Q: The target is ATP synthase subunit delta from Bacilli, with this sequence: MTKVNSQKYSKALLEVAQEKGQLEAILSEVSEMIQLFKEDNLVAFLSSEVYSFSAKSELIDTLLQTSSEVMSNFLNTVRSNGRLGDLGEILDETKNAADDMFKIADVGVVSSIALTNAQIEKFTAMAKAKFDLNEVTVINTVNEKILGGFIVNSRGKIIDASLKTQLAKIAAEIL

The starting minibinder is: SDMSVMEKLKKLKKMFARRLKRAKEKGESDEAIKALKSAMLYPLRRLLRSASDASVKKAIKKLEKLLQ

Computed backbone of the complex, before any changes:
Amino acid sequence: MTKVNSQKYSKALLEVAQEKGQLEAILSEVSEMIQLFKEDNLVAFLSSEVYSFSAKSELIDTLLQTSSEVMSNFLNTVRSNGRLGDLGEILDETKNAADDMFKIADVGVVSSIALTNAQIEKFTAMAKAKFDLNEVTVINTVNEKILGGFIVNSRGKIIDASLKTQLAKIAAEIL
Amino acid sequence: SDMSVMEKLKKLKKMFARRLKRAKEKGESDEAIKALKSAMLYPLRRLLRSASDASVKKAIKKLEKLLQ
């Protein structure tokens, strides 16, 4: 429930930022806030019922001092909807949604033997095409107990590309 | 420009002082005041990115240290 609501806020922010041509600037603001919130545990502060709305609101007003108009309108919307306790998750989901929008993924590959650099390049191109990605970083893990294949994991998405035909294609290209 | 950055820094210093004073007058906890000081690092770090002159950067970093 909360994650679905956070994704809606994140999508709305990205859509407005893209419409106004400010996507890079907004993502920079989001990344800076994520980092600050990690350094000083502000997620816990905003989500705790111990602290008053007034105290949380002063924190938000302070962030607004150098925030862009788009980010300011967004933060005020989150506050007026009573969702400041979710702000950390909303920011994280915004970063994740932006990575999805730019088709960027880290791709975990489990293989029976270590991939050579040439094999990594071919797999990278295949993964880009199969998953419609622009940037792929391959992280290879060797598990000799599998007979062949790979398992793709990117930010909680698991895509099993262990179809026998795909494995046979990769093996034929090696030979 | 760096002149614009120094103007923004002066405005931030005044605003930070007002907000910290207001928080103390309202009886906010030490934890809430610490969180507010942490949030004040955000506008300072963004302002630091706009600064090109070393003396201006030093002034911004000095305030950042005082908040920590």

A: Every structure and binding outcome here is a computed prediction; nothing has been measured.

Q: Would you expect R22Q with A35L to loosen the binder's hold on the target?

A: Yes, the predicted hold is far looser. Q22 gives up the salt bridge that R22, in the binder's first helix, makes with target E58. On the second helix, A35 rests against target F45, and the larger leucine also reaches target L42. Lost charge pairing or crowding could be responsible, but the mutations aren't tested separately. The starting design remains the template.

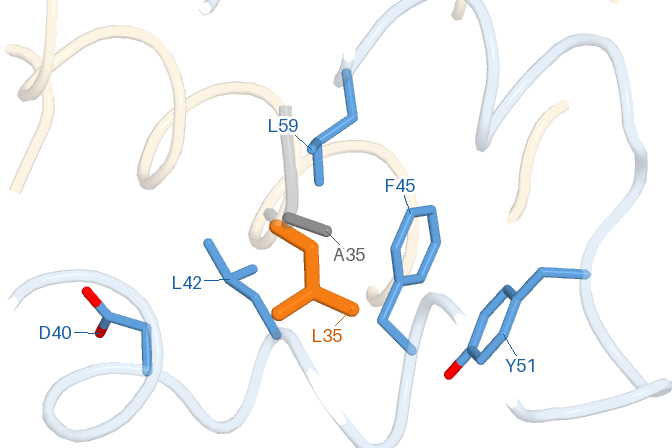
A35L beside target L42 and F45, with the old side chain gray, the new one orange and target residues blue. Dashes in these pictures mark polar contacts in a single prediction; some don't hold up in repeat predictions, and the text doesn't count them.

Q: What happens to binding with A35P and P43L?

A: Predicted binding gets much weaker. In the template, A35 touches target F45 and P43 touches target T66, but this variant has no reliable placement, so its contacts can't be read. A new proline may disrupt the second helix, though the leucine could also contribute.

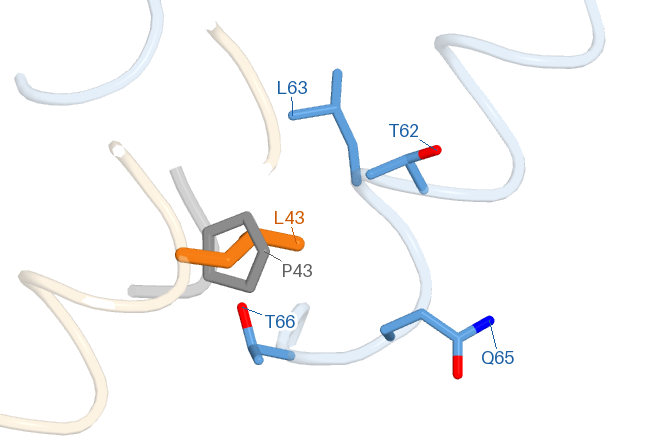
P43L with target T62, L63, Q65 and T66.

Q: Do L36M and A39F improve affinity?

A: No, predicted affinity drops. Binder residue 36 shifts from target E58 to L59. Next to it on the helix face, A39 lies against target L59 and T62, while phenylalanine reaches among F37, L42, L46, L59 and L63. That hydrophobic environment should suit a ring, yet binder R19, K26 and E31 lose contacts with target D61, S54 and Y51. Perhaps the added bulk displaces the binder.

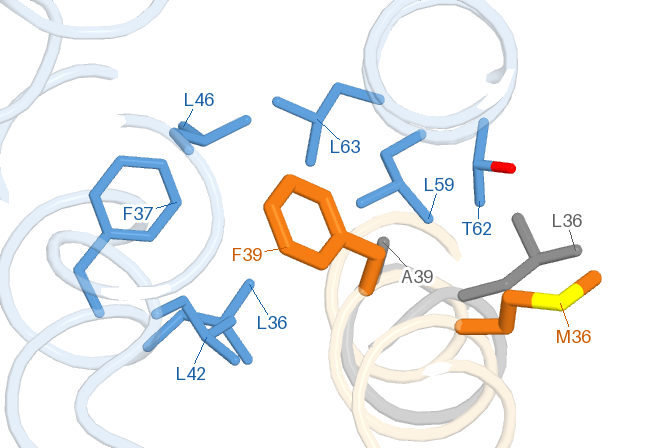
A39F and L36M with target F37, L42, L46, L59, T62 and L63.

Q: Would R19P with E28R loosen the hold?

A: Yes, greatly, in the prediction. Proline removes binder R19's salt bridges to target E58 and D61 and may distort the first helix. In the binder's loop, R28 keeps E28's hydrogen bond to target S52, adds one to S54 and pairs with E58. Despite those gains, the combination fares badly.

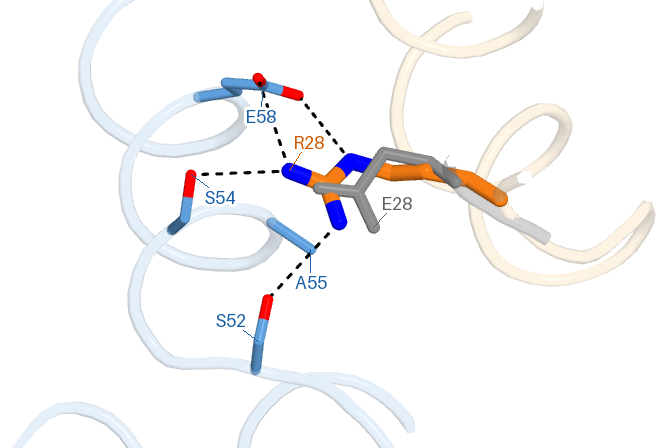
E28R with target S52, S54, A55 and E58.

Q: What happens if we go with R19K and L66A?

A: Predicted binding improves, and this variant becomes the template. K19 keeps the salt bridge to target E58 but drops arginine's link to D61, and binder R22 loses its own bridge to E58. Binder residue 66, in the third helix, has no consistent target contact as leucine or alanine. The contacts don't explain the gain, and neither mutation can be credited alone.

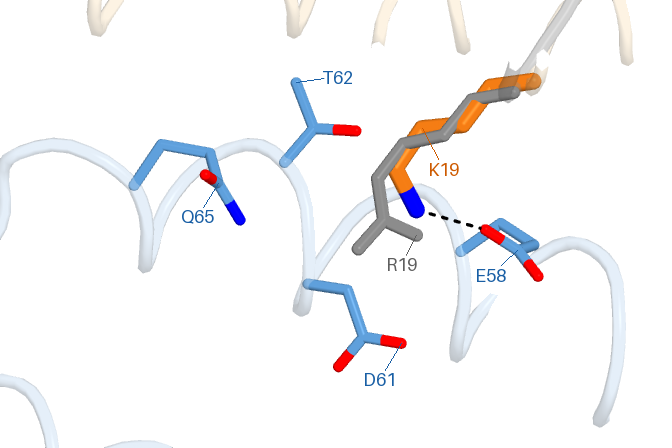
R19K with target E58, D61, T62 and Q65.

Q: Does P43V improve affinity?

A: Yes, computed affinity improves. In the current template, P43 sits against target T62 and T66; valine keeps both and adds Q65. Binder R22 also regains its bridge to target E58. Valine plausibly fits this patch better while restoring the backbone hydrogen bond that proline denies the second helix. The template now carries R19K, L66A and P43V.

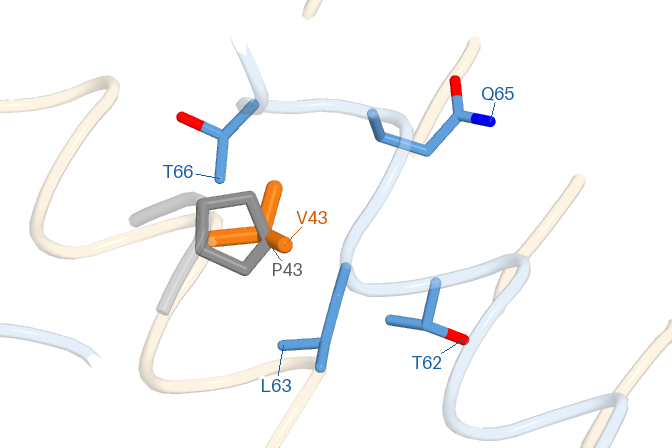
P43V with target T62, L63, Q65 and T66.

Q: Would you expect M40A to loosen the hold?

A: No, the modelled hold is about the same. Binder M40 leans on target T62, which alanine only grazes. The long side chain seems dispensable, perhaps because binder F16, A39 and V43 also cover that threonine. With no clear gain, the template keeps M40.

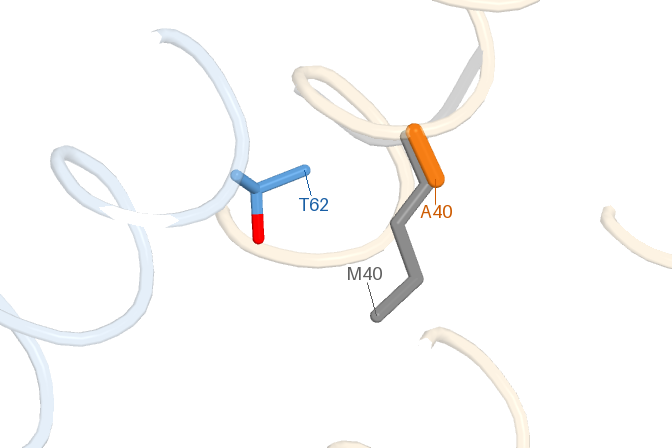
M40A beside target T62.

Q: What happens to binding with E28R and S38E?

A: It is predicted to weaken sharply. R28 again hydrogen bonds to target S52 and S54. On the second helix, S38 hydrogen bonds to target D40, and glutamate instead puts a negative charge beside that aspartate. Repulsion is a likely cause, but E28R appears only in pairs that fare badly, so it may share the blame.

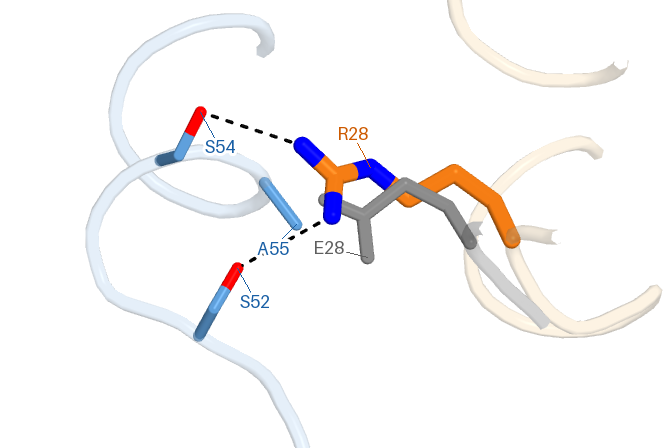
E28R with target S52, S54 and A55.

Q: Does L36R raise affinity?

A: No, predicted affinity falls. Binder L36 lies against target E58, and arginine adds a salt bridge to it. However, binder K19 loses its bridge to that glutamate, and binder K26 and E28 lose their hydrogen bonds to target S54 and S52. The arginine seems to compete for a partner already taken and unsettle its surroundings.

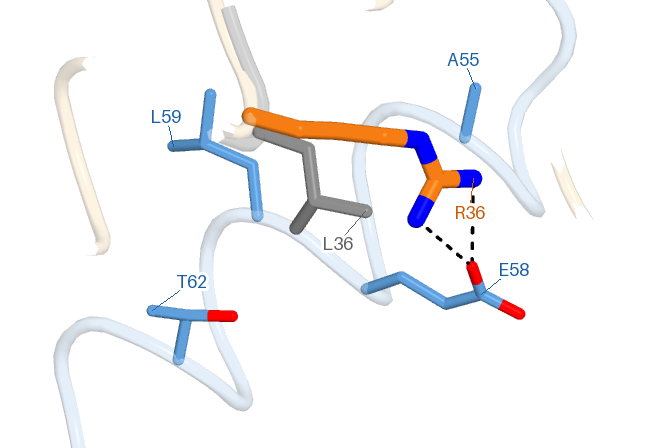
L36R with target A55, E58, L59 and T62.

Q: Would K19H loosen the hold?

A: Yes, the prediction is a looser hold. Lysine's salt bridge to target E58 disappears, and histidine only brushes E58, D61 and T62. Being shorter and mostly uncharged at neutral pH, it probably makes a poor partner for this acidic patch.

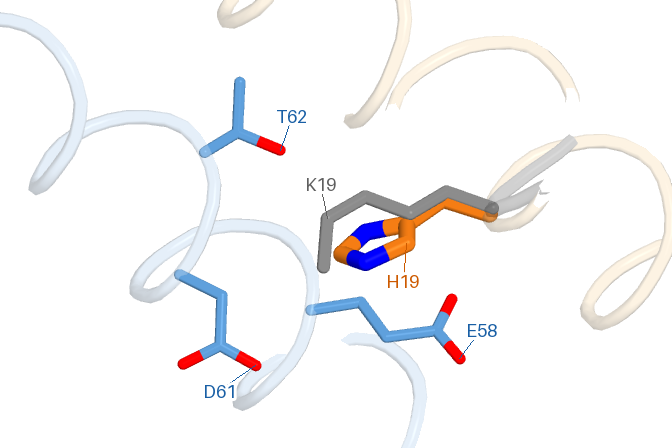
K19H with target E58, D61 and T62.

Q: What happens with F16L and E28P?

A: Modelled binding gets far weaker. Binder F16, in the first helix, rests on target T62, and E28 hydrogen bonds to target S52; neither replacement keeps a stable contact. Binder L12 and M15 also leave target Q65. The smaller leucine and a stiffened loop could each shift the binder, and their effects can't be separated here.

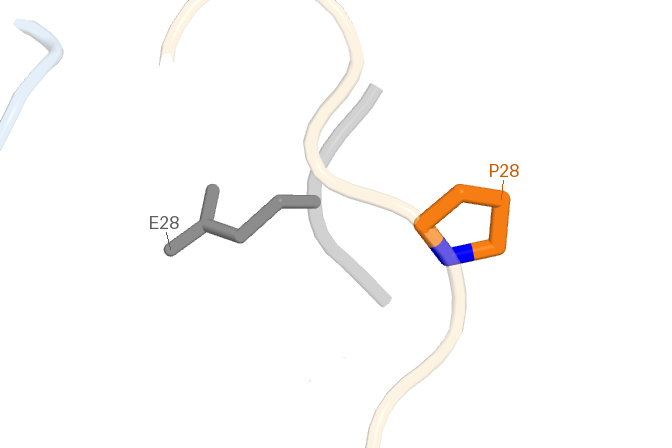
E28P, with the old binder laid onto the new pose and no target residue near enough to draw.

Q: Does S29H improve affinity?

A: No, predicted affinity is roughly steady. Binder S29, in the loop, just skims target Y51, whereas histidine lies against both V50 and Y51. Extra contact at this edge apparently adds little, and the template keeps serine.

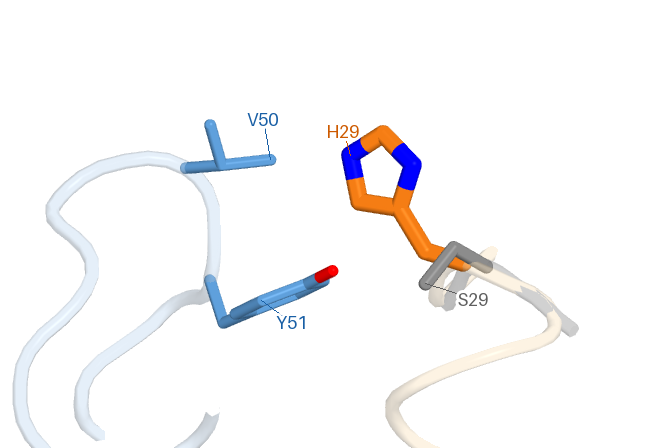
S29H with target V50 and Y51.

Q: Would you expect F16S to loosen the hold?

A: Yes, it loosens in the model. Serine loses the ring's contact with target T62, and binder K8 and L12 lose theirs with target Q65. Although binder M15 now touches T62, a small polar residue probably cannot supply the nonpolar bulk that seats the first helix.

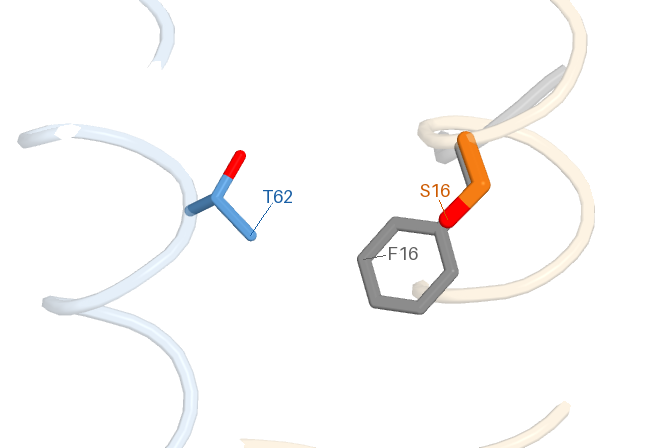
F16S beside target T62.

Q: What happens to binding with R46Y?

A: Predicted binding gets weaker. Binder R46, on the second helix, forms a salt bridge with target E32 and a hydrogen bond with target T66. Tyrosine still lies against T66 but makes neither bond. Binder Y42 picks up a hydrogen bond to target E32, which apparently cannot replace them.

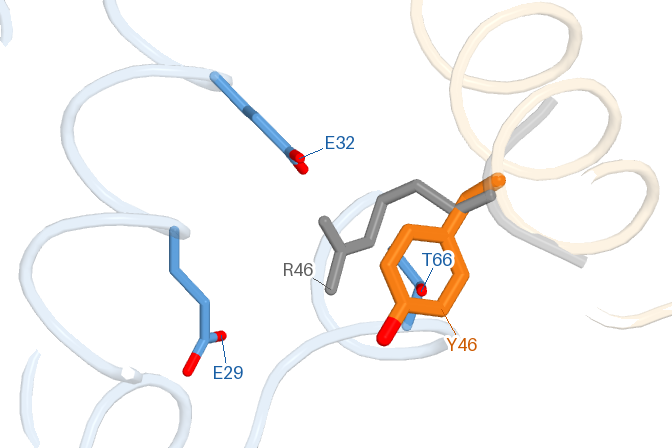
R46Y with target E29, E32 and T66.

Q: Does F16Y improve affinity?

A: No, computed affinity drops. Tyrosine keeps the contact with target T62, but binder K8 and L12 lose target Q65, as they do with serine, and binder R22 loses its bridge to target E58. A ring alone is not enough; the added hydroxyl may nudge the first helix out of position.

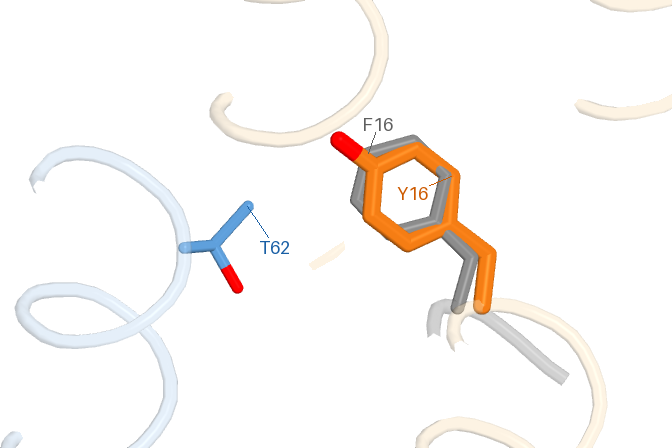
F16Y beside target T62.

Q: Would E28F loosen the hold?

A: No, the predicted hold is essentially unchanged. The binder's loop trades its hydrogen bond to target S52 for phenylalanine's contacts with S54, A55 and E58, while binder K26 loses its bond to S54. Packing may offset the lost bonds, so glutamate doesn't appear essential. The template stays as it is.

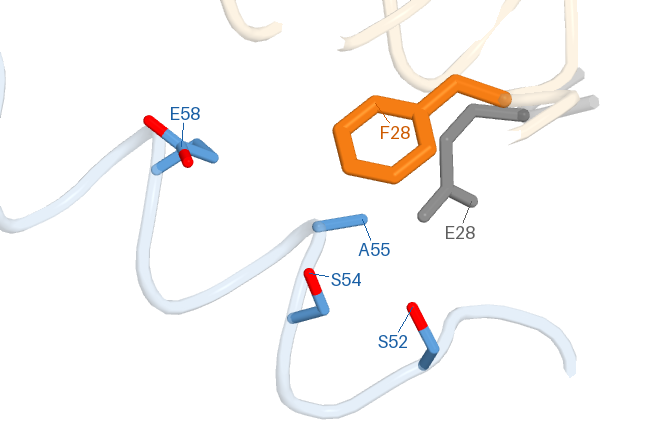
E28F with target S52, S54, A55 and E58.

Q: Which design is best overall?

A: The template with R19K, P43V and L66A, which is predicted to bind far better than the starting design, with a confidently modelled interface. Its sequence is: SDMSVMEKLKKLKKMFARKLKRAKEKGESDEAIKALKSAMLYVLRRLLRSASDASVKKAIKKLEKALQ

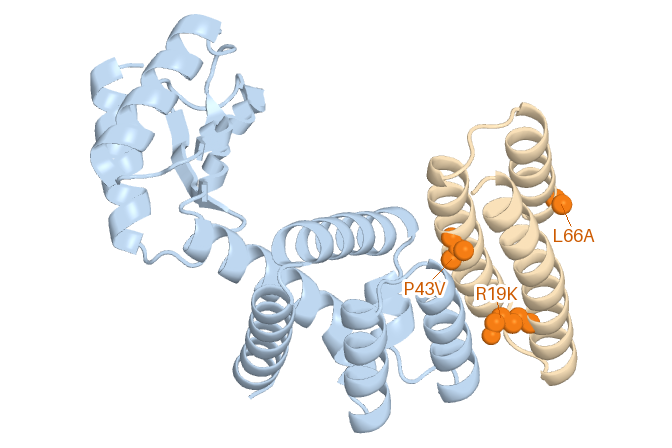
The final complex, with the target pale blue, the binder pale orange and the side chains that differ from the start as orange spheres.

Q: What does this target want from a binder?

A: The predictions favor nonpolar packing along the target's T62 to T66 stretch, flanked by positive charges. At binder position 43, valine does better than proline. At 16, phenylalanine beats serine and tyrosine, and leucine fares badly in a pair. Binder L12 and M15 cover target Q65, and Y42 lies against target L36 and L63, though these three are never varied.

The favored charges are binder K19 and R22 facing target E58, and R46 and R49 facing target E32. Histidine at 19 or tyrosine at 46 weakens predicted binding. So does arginine at binder 36, where leucine is preferred. Positions 28, 29 and 40 each tolerate a substitution without benefit.

More tentatively, since the evidence comes from paired mutations, the predictions favor keeping alanine at binder 35 and 39 and serine at 38, and avoiding an acid beside target D40, arginine at binder 28, and new prolines in the contacting helices or their connecting loop.